The target was S-formylglutathione hydrolase FrmB from Dielma fastidiosa. Its binding site was a surface of helices and loops, with aromatic and aliphatic side chains lying alongside several aspartates.

Target sequence: MILSQFNVPSASLKADISVYVLLPDCITADMDTLYLLHGAMEKPSVLLSKSTLSELADHYQTAVILPAMGNGFYVDAAHEFLCNELVKYIQKEYALSLNREHTLIGGNSMGGYGALYNGMKRPDIFGAVFSLSGALDLSYGITFVRYLDAKLPDYLNKPKAQLISEYDLVPLLSNQAKQQYYLSCGKDDFLIDINRKFVSILNQNNIAYTYVEEAGNHDWDYWRKALVNVFEWNRLRERYVNSI

Starting design, a 73-residue minibinder: MKEKLNDEEKYKLAMALRQVVHQLRQLYRAGKKPSKEKVEEFKELARLHAIYLGGVIQEIVDEGDRLLREAFA

Backbone model:
Amino acid sequence: MILSQFNVPSASLKADISVYVLLPDCITADMDTLYLLHGAMEKPSVLLSKSTLSELADHYQTAVILPAMGNGFYVDAAHEFLCNELVKYIQKEYALSLNREHTLIGGNSMGGYGALYNGMKRPDIFGAVFSLSGALDLSYGITFVRYLDAKLPDYLNKPKAQLISEYDLVPLLSNQAKQQYYLSCGKDDFLIDINRKFVSILNQNNIAYTYVEEAGNHDWDYWRKALVNVFEWNRLRERYVNSI
Amino acid sequence: MKEKLNDEEKYKLAMALRQVVHQLRQLYRAGKKPSKEKVEEFKELARLHAIYLGGVIQEIVDEGDRLLREAFA
């Protein structure tokens, strides 16, 4: 396993974005690439230190990309950076697969929302999407992140109703391409009802998913175990091959 | 008592308040009354929320208050 850390200049975010890259020692043409999104008030270093991510990436031969995205909820300029700047940079820099069936996006809490938002907006990039204890209802979470300080991106300086109208996940379900979805939430997590509701909406829209609900809270004790389950799910999931 | 909280401390306070109200909700669904300690935990977090968070998630406090009223009605 090789861990690299460097800055990617972003036109969309008008900043240099710190990115960690975990690579297996040997890169293969069919290797999976995971874009793993952190939660609010966290940095990529938490994903590395609070989980067995390096061991998982090695065992499952998966490249893992960890961008430091702040508290911007992965929408607007952050979405443009992730999908139109970072993915292209990483695929070219490391000669990783361009195939969506080998490209995943996932995350915890705010990062779980971010993974679903960006994954569903770009099914051409991401064949699989996962959310761990995702902050999937913006009416619940986005108000507090806006309150914290003046460092928030300008695109969040809108009335709450407008933010929900623009960035809610439910409208994205009508444009569903074939993707593989994995959702998980601890039974004792304060977001459990929000995650159960979102899964119910997936059922109502006839969208296939894997959902795991086990004992646990909104913490790294749960997410450490949940990441193990996600990597095994990714190994086992059905892959869709286009006619070429 | 701190004069100010930084953003990480504010975030942790909001999470603790959300978690305690979730616990009150689960007790209510189970037909169980919260302990004296749980009630005091909620009241203290609600007080700190008013002081340090300016009422930003007041709907969570309002739910906690409702759950206590219904549990002890």
């Amino acid at each position: 396993m090789i861990l690299s850390q460097f800055n990617v200049p972003s036109a969309s975010l008008k900043a240099d974005i710190s990115v960690y890259v975990l690579l297996p020692d040997c890169i293969t043409a069919d290797m999976d690439t995971l874009y793993l999104l952190h939660g609010a008030m966290e940095k990529p270093s938490v994903l590395l230190s609070k989980s067995t991510l390096s061991e998982l990436a090695d065992h499952y031969q998966t490249a893992v990309i960890l961008p430091a995205m702040g508290n911007g909820f992965y929408v607007d300029a952050a979405h443009e950076f992730l999908c139109n700047e970072l993915v292209k940079y990483i695929q070219k820099e490391y000669a990783l697969s361009l195939n969506r069936e080998h490209t995943l996006i996932g995350g915890n809490s705010m990062g779980g929302y971010g993974a679903l938002y960006n994954g569903m907006k770009r099914p051409d990039i991401f064949g699989a999407v996962f959310s761990l204890s995702g902050a999937l209802d913006l009416s619940y979470g986005i108000t507090f992140v806006r309150y914290l300080d003046a460092k928030l991106p300008d695109y969040l300086n809108k009335p709450k109703a407008q933010l929900i109208s623009e960035y809610d996940l439910v409208p994205l379900l009508s444009n569903q391409a074939k993707q593989q979805y994995y959702l998980s939430c601890g039974k004792d997590d304060f977001l459990i009802d929000i995650n159960r509701k979102f899964v119910s909406i997936l059922n109502q829209n006839n969208i296939a998913y894997t959902y795991v609900e086990e004992a646990g809270n909104h913490d790294w004790d749960y997410w450490r175990k949940a990441l193990v389950n996600v990597f095994e799910w990714n190994r086992l999931r059905e892959r869709y091959v286009n006619s070429i | 008592m701190k004069e100010k909280l930084n953003d990480e401390e504010k975030y942790k306070l909001a999470m603790a308040l959300r978690q305690v109200v979730h616990q009150l909700r689960q007790l209510y669904r189970a037909g169980k009354k919260p302990s004296k300690e749980k009630v005091e935990e909620f009241k203290e977090l609600a007080r700190l929320h008013a002081i340090y968070l300016g009422g930003v998630i007041q709907e969570i406090v309002d739910e906690g208050d409702r759950l206590l009223r219904e549990a002890f009605a």

All structures and binding changes described here were predicted by computation, and none was checked by measurement.

The binder's first helix made most of the starting interface. Its Asp7 lay against target Leu148 and Asp149, and its Tyr11 against target Ala40, Met41 and Phe144. Further along, binder Met15, Arg18, Gln19 and His22 gathered around target Phe190, while binder Arg29 formed a salt bridge with target Asp193. Outside that helix, binder Leu53 and Val56 touched target Tyr147, and binder Ile60 touched target Tyr140. Each round edited the running best, beginning with this design.

In round 1, p.His22Phe in the first helix was predicted to be beneficial for binding to the target. Histidine had rested on target Asp189 and Phe190, and phenylalanine kept both while also reaching Asp188 and Ile192. Binder Gln19 lost its hydrogen bonds to target Asn217 and the backbone of Asp188 and Phe190, but the broader packing of a nonpolar ring apparently outweighed that. The edit was carried forward.

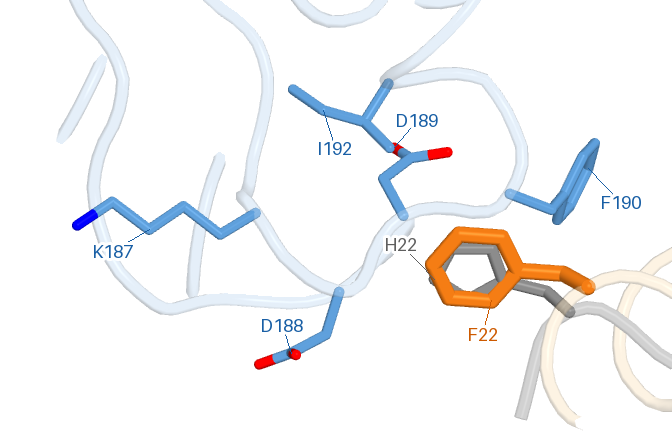
The p.His22Phe edit, with the old side chain gray, the new one orange, and target Lys187, Asp188, Asp189, Phe190 and Ile192 blue. Throughout, dashed lines are the polar contacts of just the one model drawn; the description keeps to bonds found in a majority of the models.

Round 2's p.Gly54Leu, in a binder loop, seemed to hurt predicted binding badly. Glycine had made no lasting target contact, and the variant could not be placed reliably, so contacts offered no explanation. Possibly the loop needed a backbone shape that glycine adopts more easily than leucine.

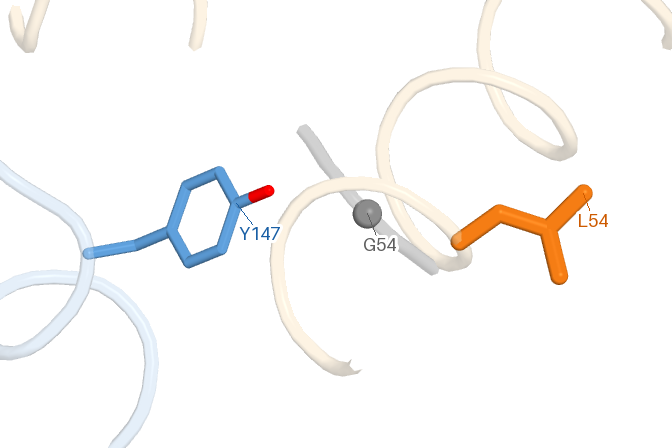
The p.Gly54Leu variant laid onto the earlier design's pose, with target Tyr147.

Applied to the third helix in round 3, p.Ile60Trp was predicted to be strongly detrimental to binding. Isoleucine had packed against target Tyr140, whereas tryptophan met target Phe190. Binder Gln19 recovered some hydrogen bonding, but binder Asp7 lost its contact with target Leu148 and its bond to the Asp149 backbone. Such distant changes suggested that the bulky ring had shifted how the binder sat.

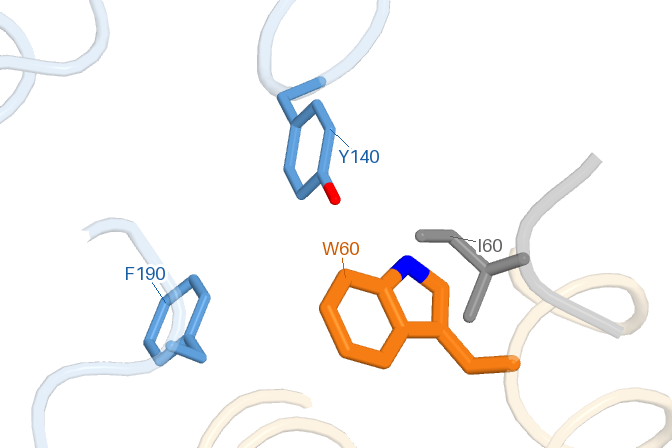
The p.Ile60Trp edit beside target Tyr140 and Phe190.

Round 4 tried p.Asp7Arg, and predicted affinity was severely compromised. Aspartate had hydrogen-bonded to the backbone of target Asp149 and Ala150, despite the like charge on Asp149. Arginine formed a salt bridge with Asp149 and touched target Met41, but the backbone bonds vanished, as did binder Lys10's own bridge to Asp149. Matching the charge probably counted for less than the arrangement it displaced.

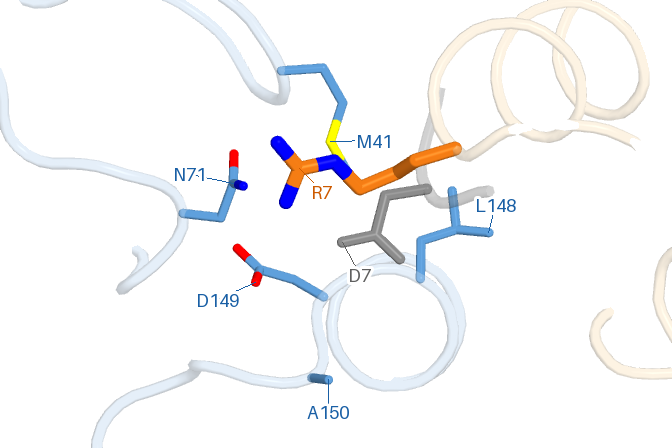
The p.Asp7Arg edit among target Met41, Asn71, Leu148, Asp149 and Ala150.

Under round 5's p.Phe22Trp, the modelled interaction was heavily disfavoured. Tryptophan retained phenylalanine's contacts with target Asp188, Phe190 and Ile192 but dropped Asp189. Near the start of the same helix, binder Asp7 lost its bond to the backbone of target Asp149. The larger ring may have fitted only by nudging the helix out of position.

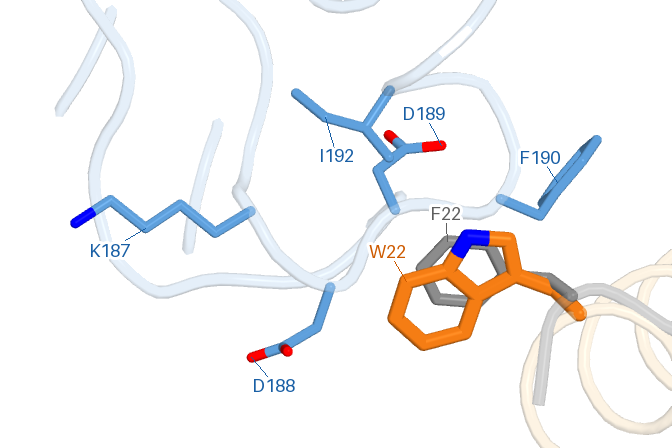
The p.Phe22Trp edit with target Lys187 through Phe190 and Ile192.

Round 6 paired p.Leu5Arg with p.Phe22Met, which for binding to the target was computed to be highly detrimental. Binder Leu5, in a loop, had only grazed target Asp149, while Phe22 had covered the patch around target Phe190 and Ile192. No dependable bound arrangement emerged, and this round alone could not divide the blame.

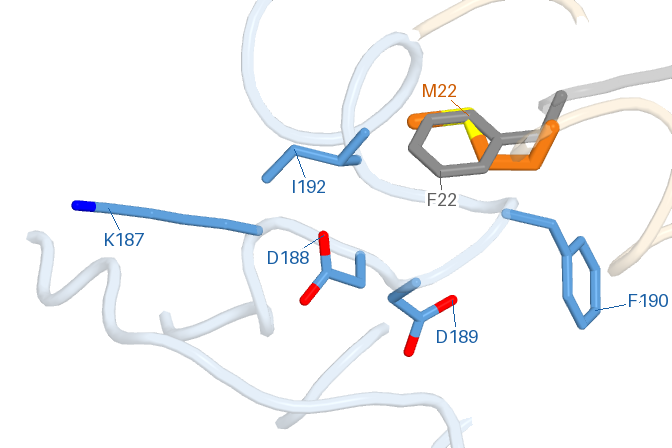
The p.Phe22Met edit from this pair, near target Asp188, Asp189, Phe190 and Ile192.

In round 7, p.Phe22Trp with p.Val56Ile seemed to hurt greatly in the prediction. At binder loop position 56, isoleucine kept valine's contact with target Tyr147 and added Phe144. Tryptophan reached target Lys187 but again lost Asp189, and binder Asp7 again loosened from target Leu148 and Asp149. The extra loop packing evidently did not rescue a design carrying Trp22.

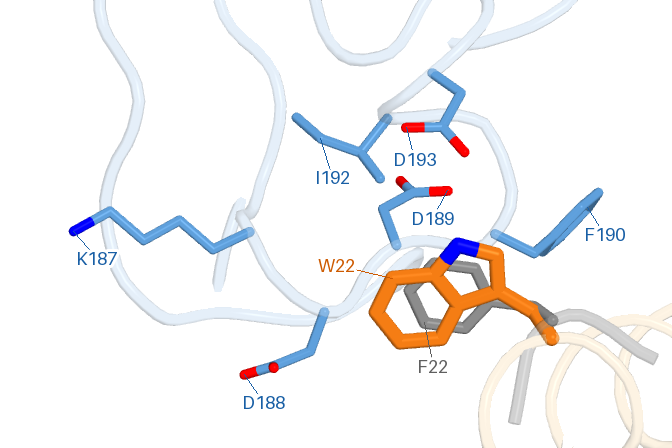
The p.Phe22Trp edit with target Lys187 through Phe190, Ile192 and Asp193.

Applied together in round 8, p.Phe22His and p.Ile57Leu were predicted to be very detrimental to binding. Returning to histidine gave up target Ile192 and restored binder Gln19's bonds to the target backbone, largely reversing the first round's trade. Neither side chain at binder position 57 held a steady target contact, so any cost of the leucine was not apparent from its contacts.

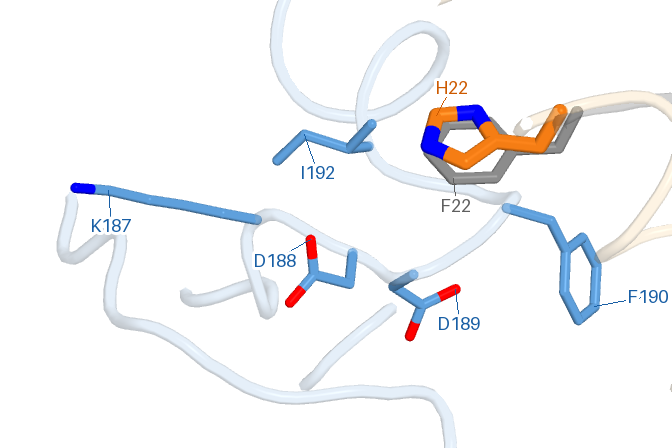
The p.Phe22His edit facing target Asp188, Asp189, Phe190 and Ile192.

With p.Asp7Trp in round 9, expected affinity was badly compromised. Tryptophan lay against target Met41 and Leu148 but did not replace aspartate's bonds to the backbone of Asp149 and Ala150. As with arginine, binder Lys10 lost its salt bridge and binder Leu53 left target Tyr147. Hydrophobic bulk looked like a poor substitute for a short hydrogen-bond acceptor.

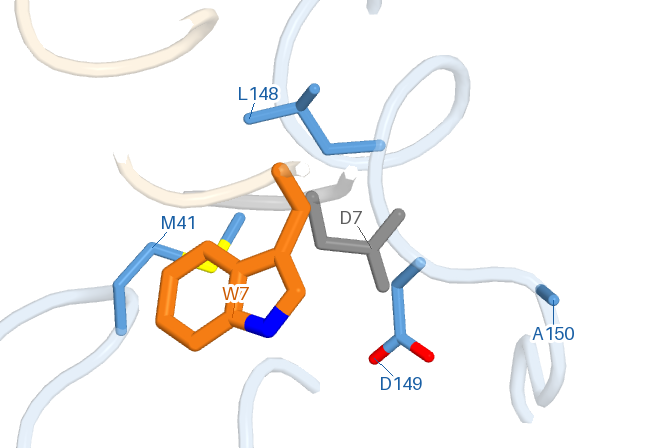
The p.Asp7Trp edit beside target Met41, Leu148, Asp149 and Ala150.

Under p.Phe22Met alone, in round 10, the computed interaction was disfavoured, though less severely than with tryptophan. Methionine still touched target Asp188, Asp189 and Phe190, and binder Gln19 regained a bond to the Asp188 backbone, but the contact with target Ile192 was gone. A flexible chain presumably covered this patch less completely than the flat phenyl ring.

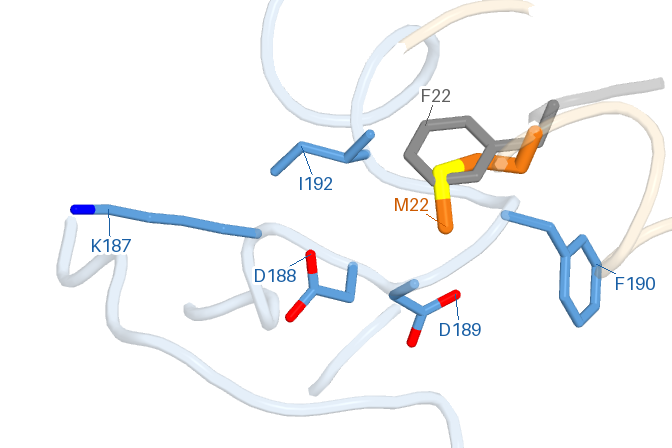
The single p.Phe22Met edit with target Lys187 through Phe190 and Ile192.

Round 11 combined p.Arg18Met and p.Arg25Tyr, and for predicted binding the pair was sharply detrimental. Binder Arg18 had lain against target Tyr140 and Phe190, and binder Arg25 had formed a salt bridge with target Asp193. The variant had no trustworthy placement. Removing positive charge beside an acidic surface was a plausible cause, but neither edit was tested separately.

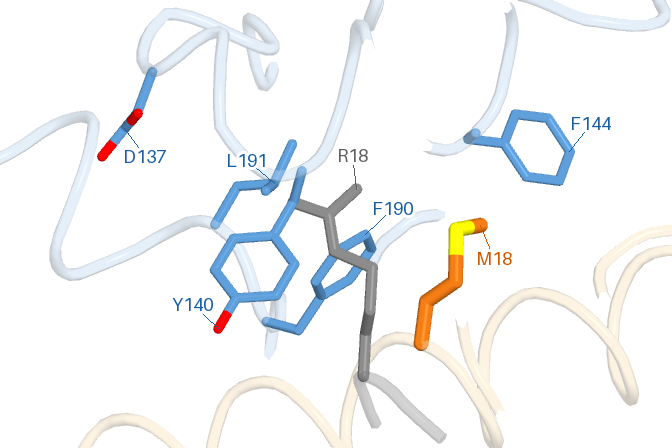
The p.Arg18Met edit among target Asp137, Tyr140, Phe144, Phe190 and Leu191.

Round 12's p.Ile57Asp with p.Val61Ile seemed to help modelled binding. Binder loop position 57, previously without a stable partner, now hydrogen-bonded to target Thr143, and binder Met15 gained packing against target Phe144. Position 61, in the binder's third helix, made no steady target contact before or after. A carboxylate accepting a bond from threonine was an appealing explanation, although an indirect contribution from Ile61 could not be excluded. Both edits joined Phe22 in the running best.

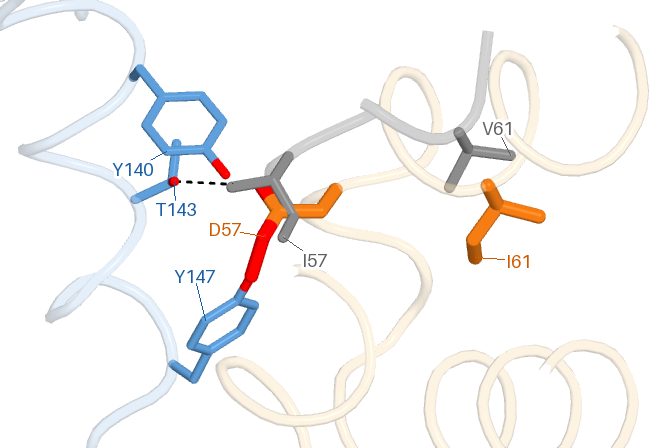
The p.Ile57Asp and p.Val61Ile edits with target Tyr140, Thr143 and Tyr147.

Applied to that design in round 13, p.Arg18Asp and p.Phe22Tyr were predicted to be severely detrimental to binding. Arg18 had been packing against target Tyr140, Phe144 and Phe190 and hydrogen-bonding to Thr143 and Tyr147, while Phe22 held its usual patch. The variant's position on the target was uncertain. A short, charged aspartate probably suited those aromatic rings poorly, and tyrosine's added hydroxyl may also have interfered.

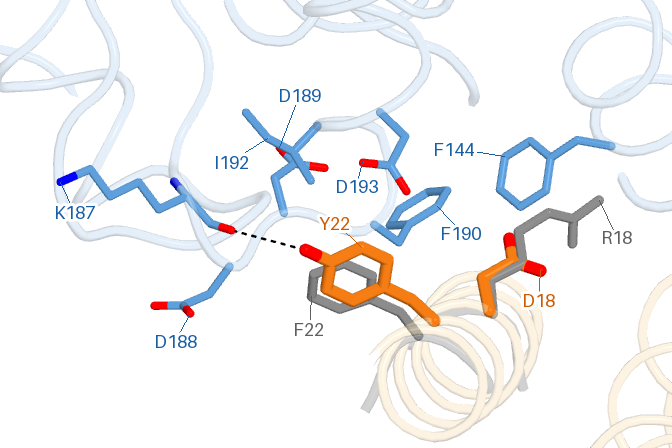
The p.Arg18Asp and p.Phe22Tyr edits near target Phe144, Asp189, Phe190, Ile192 and Asp193.

Round 14 brought p.Asp7Val and p.Val56Ser, and computed affinity was greatly compromised. Serine preserved the contact with target Tyr147. Val7 touched target Met41 and Leu148 without aspartate's backbone bonds, binder Lys10 lost its bridge to target Asp149, and binder Arg18 lost its bond to target Thr143. This resembled the earlier Asp7 replacements, though the smaller, polar serine could have shared responsibility.

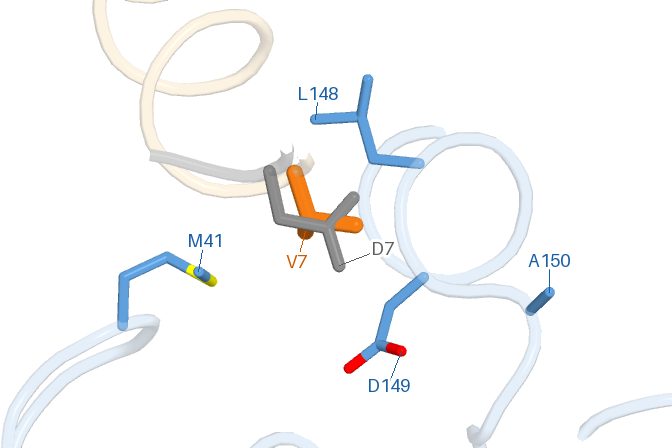
The p.Asp7Val edit next to target Met41, Leu148, Asp149 and Ala150.

Under round 15's p.Tyr11Phe and p.Arg18His, interaction with the target was predicted to be favoured. Tyr11 had been touching target Ala40 and Met41, and phenylalanine added Phe144 and Val145. Histidine kept arginine's aromatic neighbours but exchanged the hydrogen bonds to target Thr143 and Tyr147 for a bond to Tyr140. Binder Ala14 also gained target Phe144, and binder Met15 reached target His218. The smaller side chains may together have let the helix settle more snugly, and both were kept.

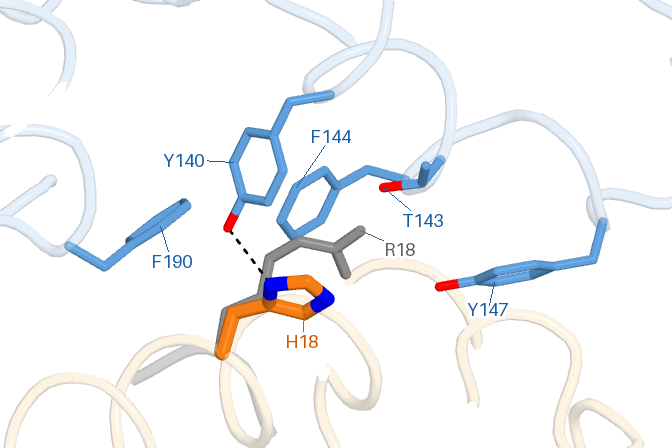
The p.Arg18His edit among target Tyr140, Thr143, Phe144, Tyr147 and Phe190.

In round 16, p.Ala14Ser with p.His18Trp was strongly detrimental for predicted binding. Serine kept alanine's contact with target Phe144 but lost Tyr147. Tryptophan packed against the same rings as histidine, without the hydrogen bond to target Tyr140. Although binder Ile60 gained Tyr140, binder Phe11, Met15 and Leu53 lost target Val145, Phe144 and Tyr147, respectively. Added bulk, added polarity or both may have spoiled the close fit.

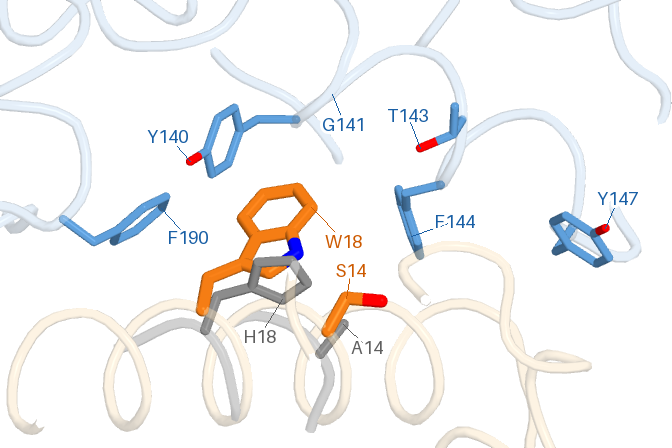
The p.Ala14Ser and p.His18Trp edits with target Tyr140, Phe144, Tyr147 and Phe190.

Round 17's p.Phe22Asp seemed to hurt computed binding badly. Of phenylalanine's packing partners only target Phe190 remained, and the new carboxylate sat close to target Asp193. Binder Lys10 and His49 gained hydrogen bonds to target Tyr147, while binder Phe11 lost target Val145. Reduced nonpolar coverage and charge repulsion were the likely costs.

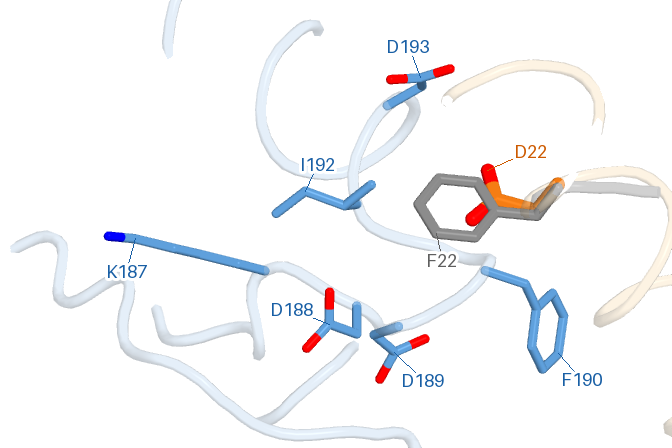
The p.Phe22Asp edit beside target Lys187 through Phe190, Ile192 and Asp193.

The overall best was the round 15 design, carrying p.Tyr11Phe, p.Arg18His, p.His22Phe, p.Ile57Asp and p.Val61Ile. It was predicted to bind far better than the start, and its interface was modelled with confidence.

Final sequence: MKEKLNDEEKFKLAMALHQVVFQLRQLYRAGKKPSKEKVEEFKELARLHAIYLGGVDQEIIDEGDRLLREAFA

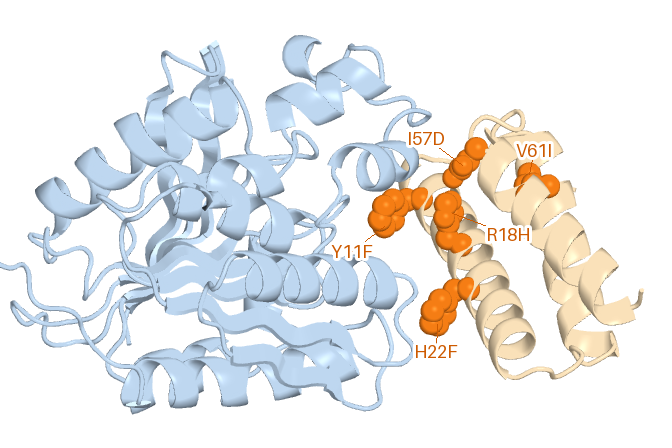
The whole final complex, with the target pale blue, the binder pale orange and side chains that differ from the start as orange spheres.

Taken together, the predictions favoured a binder whose first helix laid closely fitted side chains across target Tyr140, Phe144 and Phe190. Binder position 22 gave the clearest lesson: phenylalanine, spanning target Asp188, Asp189, Phe190 and Ile192, outperformed histidine, methionine, tryptophan and aspartate. A nonpolar ring at binder position 11 and a compact hydrogen-bonding ring at 18 were favoured as a pair, with small Ala14 and hydrophobic Met15 between them.

Around that core, the predictions favoured binder Asp7 bonding to the target backbone, binder Lys10 pairing with target Asp149, and binder Arg25 and Arg29 pairing with target Asp193. Binder Gln19 again bonded to the backbone of target Asp188 and Phe190 in the final model, and binder Leu53 and Val56 covered target Tyr147. Binder Asp57 and Ile61 helped together, although the bond to target Thr143 was not among the final contacts. The things to avoid were replacing binder Asp7, even to match charges, putting leucine in place of Gly54, placing acidic residues against the aromatic patch, and adding tryptophan, which fared poorly alone at binder positions 7, 22 and 60 and as part of a pair at 18.